The binder covers a mostly helical surface of a TerB family tellurite resistance protein from Cyanobacteriota, where hydrophobic side chains lie among charged and polar ones. It is an 80-residue minibinder that presents its first two helices and a loop to this surface. All structures and binding outcomes here are computed, not measured.

Target: MKINRPGASSLTRNELEDLDTLKVLIEGAIADGVITGAERDRIRALIWADGKVSPQELNLVQDIIWNKIQTGELVLEWN

Starting binder: SLEEIRAAFREHFRNQLSRIRRIVRDYGVKSREGAIRLVIRLFKEVLLIVLDESEYRRIGIDDLIREFIENNWEIIRANQ

Structure prediction before any mutation:
């Protein structure tokens, strides 16, 4: 991979793939307007996989979920 | 460590500055304390997808949101 750049605004190929995986997981989980406990567990596991949390992953969650909450189209299912 | 996690949340809130400004304006909130309570309420619902309530309290997310809004209040209230 020739595209990786050092620097705070630059992400590695693996980090970009992790963000894409997270995006697909979140979008799939909210598609029908209900996030199940199992889906929430998978999202949490992906975000915390290295025992760390990244601001980029937090931004992604906020951006995707916020739009759905604003329209009233999202509920959390009880475990 | 807890300090590293809190730093990640501080950076997250910095990246959300434009969203926070828009929320405060669109909801018509004029006071700093009102804005703090509003942003805490709205962001908590999203953040509890990635955090348990005990982790939310342990990290001190409410305090980090308050800190961010207090430190950036003039920017947040601008053009209101």
């Amino acid at each position: 991979m020739k595209i990786n750049r050092p620097g705070a605004s630059s992400l590695t190929r693996n980090e970009l793939e992790d963000l894409d995986t997270l995006k697909v997981l979140i979008e799939g989980a909210i598609a029908d307007g209900v996030i199940t406990g199992a889906e929430r567990d998978r999202i949490r596991a992906l975000i915390w996989a290295d025992g760390k949390v990244s601001p980029q992953e937090l931004n992604l969650v906020q951006d995707i979920i916020w739009n759905k909450i604003q329209t009233g189209e999202l509920v959390l299912e009880w475990n | 460590s807890l300090e590293e996690i809190r730093a990640a949340f501080r950076e997250h809130f910095r990246n959300q500055l434009s969203r926070i400004r828009r929320i405060v304006r669109d909801y018509g909130v004029k006071s700093r304390e009102g804005a703090i309570r509003l942003v805490i309420r709205l962001f908590k619902e999203v953040l509890l997808i990635v955090l348990d309530e005990s982790e939310y309290r342990r990290i001190g997310i409410d305090d980090l949101i308050r800190e961010f809004i207090e430190n950036n209040w003039e920017i947040i209230r601008a053009n209101q």

Edits always name binder residues. Each mutant is built on, and compared with, the best design so far, called the incumbent.

## Mutant 1: F43N+D52M

Binder F43, in helix 2, rests against target Q62, and loop residue D52 forms a salt bridge with target R44. Relative to the incumbent, F43N+D52M is predicted to reduce binding. N43 hardly reaches Q62, and M52 touches R44 without pairing with its charge. Either loss could be responsible.

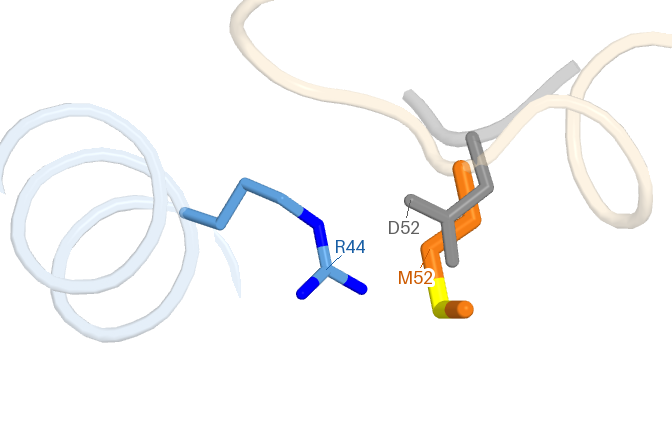
D52M beside target R44, with the old side chain gray, the new one orange and target residues blue. These views use one predicted model apiece and draw its polar contacts as dashes; some don't hold up in repeat predictions, and the text doesn't count them.

## Mutant 2: A8D+L42E

A8, in helix 1, meets target V53 and P55, while L42, in helix 2, meets target W66. Bottom line on A8D+L42E: poorer predicted binding. Both new residues keep those neighbors, so the likely cost is placing carboxylates against nonpolar groups.

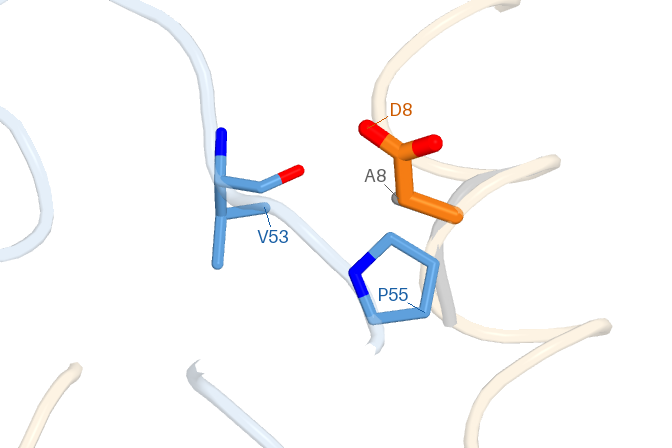
A8D with target V53 and P55.

## Mutant 3: F9V+N15F

In helix 1, F9 lies against target L58 and N15 against target N59. F9V+N15F weakens modelled binding. F15 reaches target P55 as well as N59, but V9 only grazes L58. The lost hydrophobic contact is a plausible cause, though neither edit is tested alone.

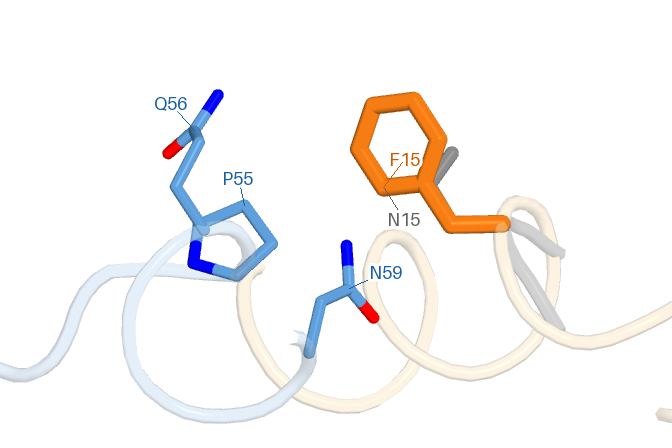
N15F with target P55, Q56 and N59.

## Mutant 4: V50Q

V50, at the end of helix 2, nestles against target I47 and V61, and its backbone hydrogen-bonds to target W48. Predicted affinity following V50Q decreases sharply. Q50 still touches V61 and hydrogen-bonds to target Q62, but loses I47 and the backbone bond. A long polar side chain seems a poor fit for this hydrophobic site.

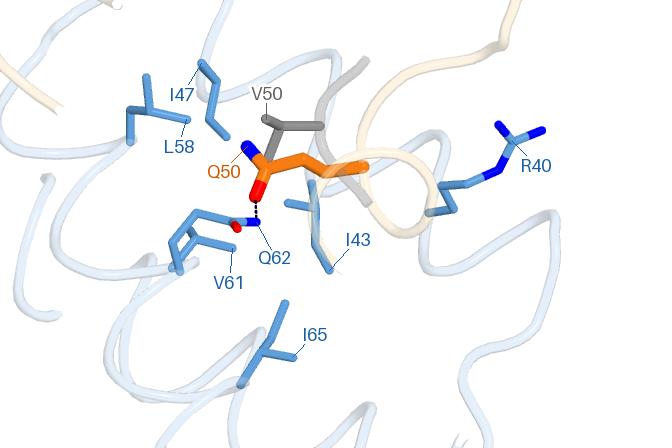
V50Q among target I43, I47, L58, V61, Q62 and I65.

## Mutant 5: F43K

This time F43, the neighbor of target Q62, changes alone. The modelled effect of F43K is to reduce binding. K43 gains a hydrogen bond to Q62, but binder V46 loses contact with target Q62 and I65. The ring probably supports local packing in a way that a hydrogen bond cannot replace.

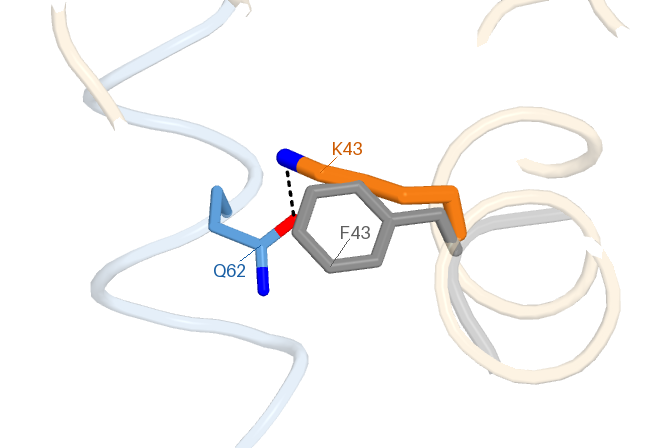
F43K beside target Q62.

## Mutant 6: N15H+V46Y

N15 touches target N59, and V46, in helix 2, touches target V61, Q62 and I65. Bottom line on N15H+V46Y: predicted binding is about the same. H15 stays by N59. Y46 gives up V61 and I65 but meets target W66 and hydrogen-bonds to Q62, perhaps an even trade. The starting design remains the incumbent.

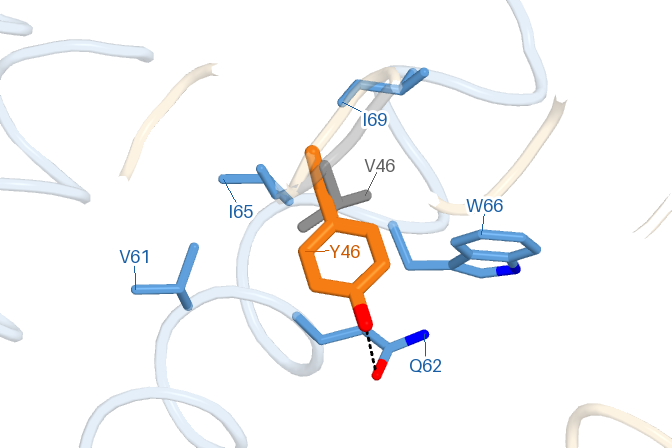
V46Y with target V61, Q62, I65, W66 and I69.

## Mutant 7: N15D+I49V

N15 again starts beside target N59, while I49, in helix 2, contacts target I43 and I65. N15D+I49V strengthens predicted binding and becomes the incumbent. Binder D15 and Q16 both gain hydrogen bonds to N59, V49 shifts to target L76, and the backbone bond to target R44 passes from binder L51 to V50. The richer bonding around N59 may help, but the credit belongs to the pair.

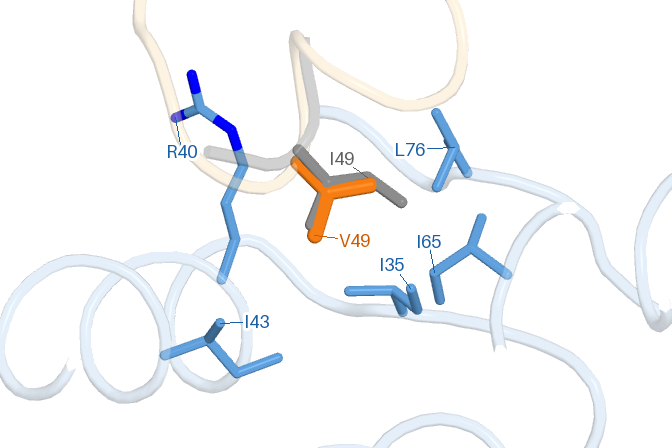
I49V with target I35, R40, I43, I65 and L76.

## Mutant 8: S18G

S18, in helix 1, has no lasting contact with the target. Computed affinity following S18G is maintained. G18 makes no contact either, and glycine's tendency to loosen helices carries no evident penalty here. The edit is not kept.

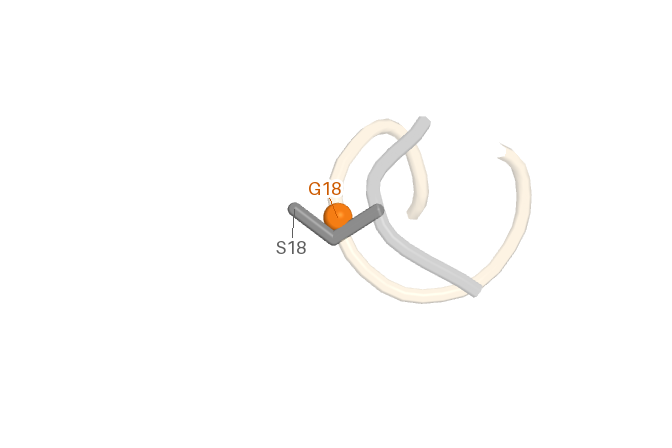
S18G, with no target residue close enough to draw.

## Mutant 9: V46I

In the incumbent, V46 touches target V61, Q62, I65 and W66. What V46I does to predicted binding is essentially nothing. I46 keeps those partners and adds target I69. The site apparently has room for a larger side chain without rewarding it, and valine stays.

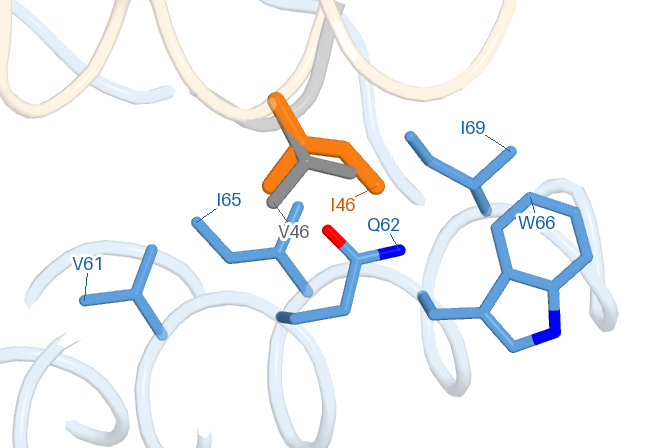
V46I with target V61, Q62, I65, W66 and I69.

## Mutant 10: R19L+E45K

R19, in helix 1, lies along target Q62 and W66 and forms a salt bridge with target D63. E45, in helix 2, touches target I69. Bottom line on R19L+E45K: modelled binding is unaffected, so the incumbent stands. L19 keeps the packing without the salt bridge, and K45 merely brushes target L76. Both edits could be harmless, or they could cancel.

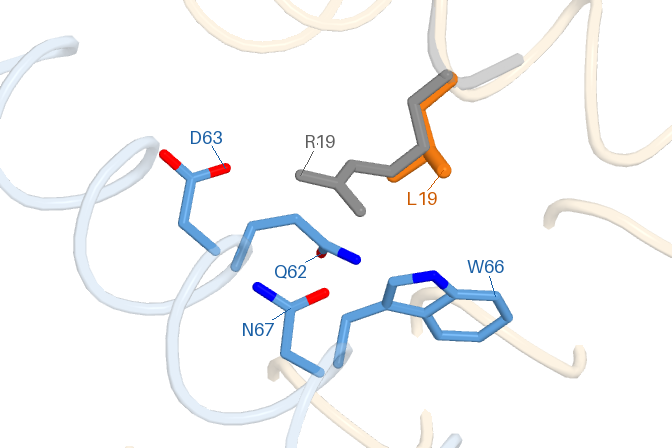
R19L with target Q62, D63, W66 and N67.

## Mutant 11: I5E

I5, early in helix 1, leans on target W48. I5E is expected to weaken binding. E5 scarcely meets the tryptophan, probably because a carboxylate prefers water to an aromatic face.

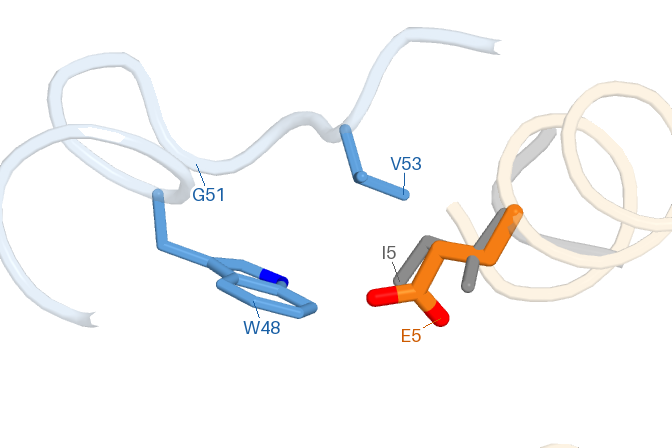
I5E with target W48, G51 and V53.

## Mutant 12: H12F+V49I

H12, in helix 1, contacts target L58, N59 and Q62 and hydrogen-bonds to N59, while V49 touches target L76. Predicted affinity following H12F+V49I is maintained, and neither edit is kept. F12 has the same neighbors without the hydrogen bond, and I49 regains target I43 and I65 while holding L76. Ring packing may suffice at 12, and valine does not look essential at 49.

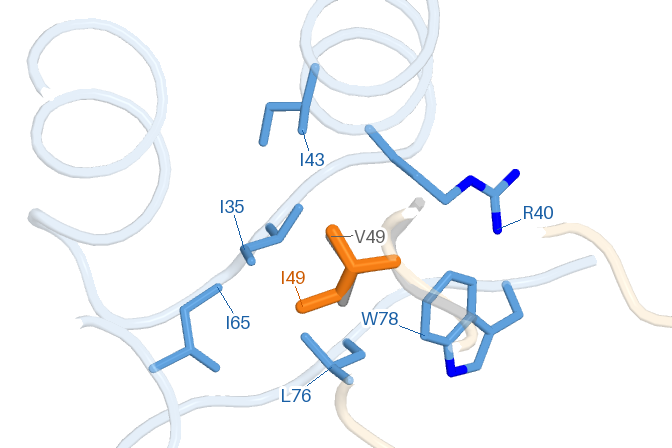
V49I with target I35, R40, I43, I65, L76 and W78.

## Mutant 13: D15N+R19L

D15 hydrogen-bonds to target N59, and R19 pairs with target D63 while touching Q62 and W66. D15N+R19L does essentially nothing to computed binding, and the incumbent stays. The salt bridge disappears, as do the bonds from binder positions 15 and 16 to N59, yet both new residues keep their packing. This cautions against crediting those hydrogen bonds for mutant 7.

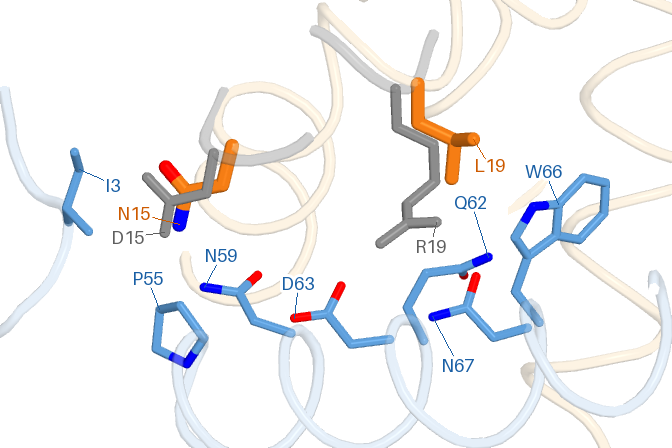
D15N+R19L with target P55, N59, Q62, D63, W66 and N67.

## Mutant 14: E45K

E45, which touches target I69, now changes alone. Bottom line on E45K: improved predicted binding, and a new incumbent. K45 keeps I69, binder L42 gains contact and a backbone hydrogen bond with target Q70, and binder H12 bonds to target Q62. Lysine forms no salt bridge, so it may act by helping helix 2 settle. The gain is absent in mutant 10, suggesting that R19L offsets it there.

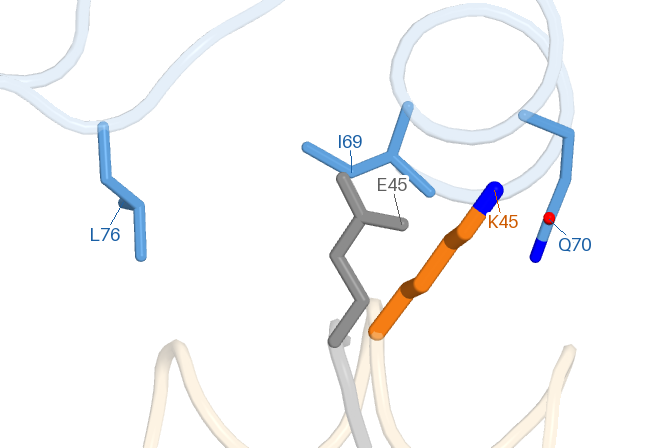
E45K with target I69, Q70 and L76.

## Mutant 15: F43W+V50E

F43 now touches target Q62 and W66. V50 sits against target I47 and V61, with backbone bonds to target R44 and W48. F43W+V50E greatly weakens predicted binding. The complex cannot be modelled reliably, so no new contacts can be described. A charge at hydrophobic position 50 is suspect, given V50Q, but the bulkier tryptophan may contribute.

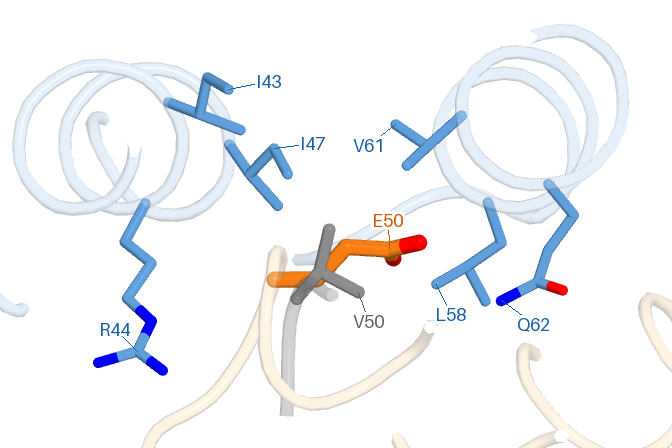
V50E with target I43, R44, I47, L58, V61 and Q62.

## Mutant 16: A8V

A8 lies against target V53 and P55. Modelled affinity following A8V decreases. V8 adds target S54, but binder H12 loses packing with target P55 and N59 and its bond to target Q62. Taken with the earlier aspartate, this suggests that position 8 has little room beyond a methyl group.

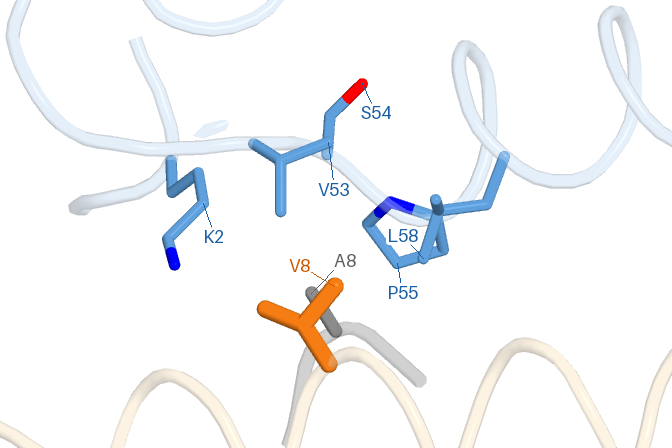
A8V with target V53, S54, P55 and L58.

## Mutant 17: E11M+Q16L

In helix 1, E11 touches target P55, while Q16 touches target Q62 and hydrogen-bonds to target N59. The predicted effect of E11M+Q16L is to reduce binding. Packing survives, but L16 cannot bond to N59, and binder H12 loses its bond to Q62. Leucine may sit badly among these amides, although M11 could share the blame.

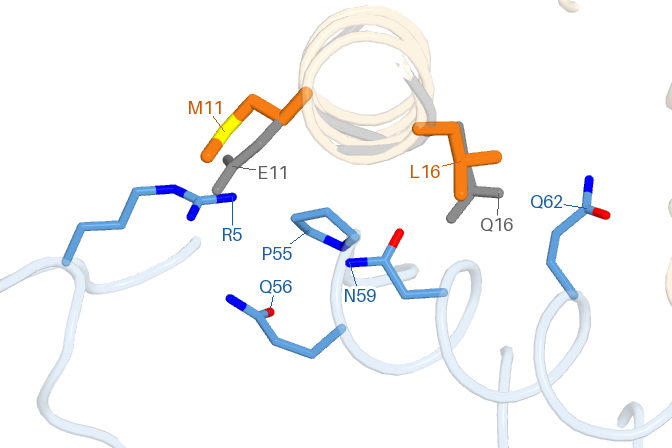
E11M+Q16L with target P55, Q56, N59 and Q62.

## Mutant 18: D52Q

In the incumbent, D52 forms salt bridges with both target R40 and R44. Bottom line on D52Q: much poorer predicted binding. Q52 only rests against R44, and binder L42 and K45 lose target Q70 and I69, respectively. As with D52M, removing the negative charge likely releases a tether to the arginines.

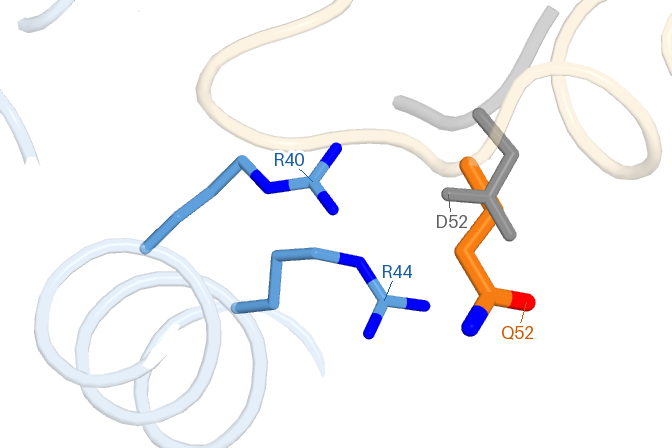
D52Q with target R40 and R44.

## Mutant 19: S31E+L48I

Loop residue S31 makes no stable target contact, and L48, in helix 2, bonds through its backbone to target R40. S31E+L48I strengthens computed binding and becomes the incumbent. I48 keeps that bond and adds target L76, while E31 stays clear of the target. The added hydrophobic contact may help, but an indirect effect of E31 cannot be excluded.

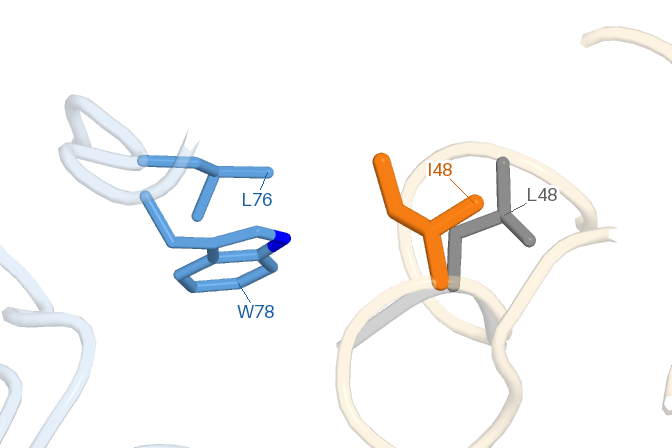
L48I with target L76 and W78.

## The resulting design

The best design overall carries N15D+S31E+E45K+L48I+I49V. Its interface is modelled with confidence, and it is predicted to bind far better than the start.

Final binder: SLEEIRAAFREHFRDQLSRIRRIVRDYGVKEREGAIRLVIRLFKKVLIVVLDESEYRRIGIDDLIREFIENNWEIIRANQ

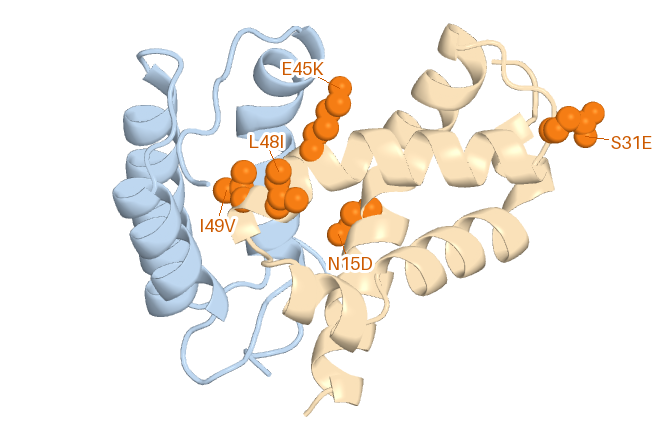
The final complex, with the target pale blue, the binder pale orange and side chains that differ from the start as orange spheres.

## What this target wants

The predictions favor hydrophobic contacts along both binder helices: I5 against target W48, F9 against L58, F43 against Q62 and W66, and above all V50 against I47 and V61. Binder position 8 does best with alanine, while 46 and 49 tolerate some variation in size.

They also favor an acid at binder 52, near target R40 and R44, although in the final model it is binder E55 that pairs with R44. Lysine beats glutamate at binder 45, and the designs that advance retain Q16 and R19. The pairs D15 with V49 and E31 with I48 are favored only as pairs.

The changes to avoid, on these predictions, are polar or charged side chains at binder 5, 43 and 50, extra bulk at 8, and a neutral residue at 52. An added contact or hydrogen bond does not by itself signal a better design.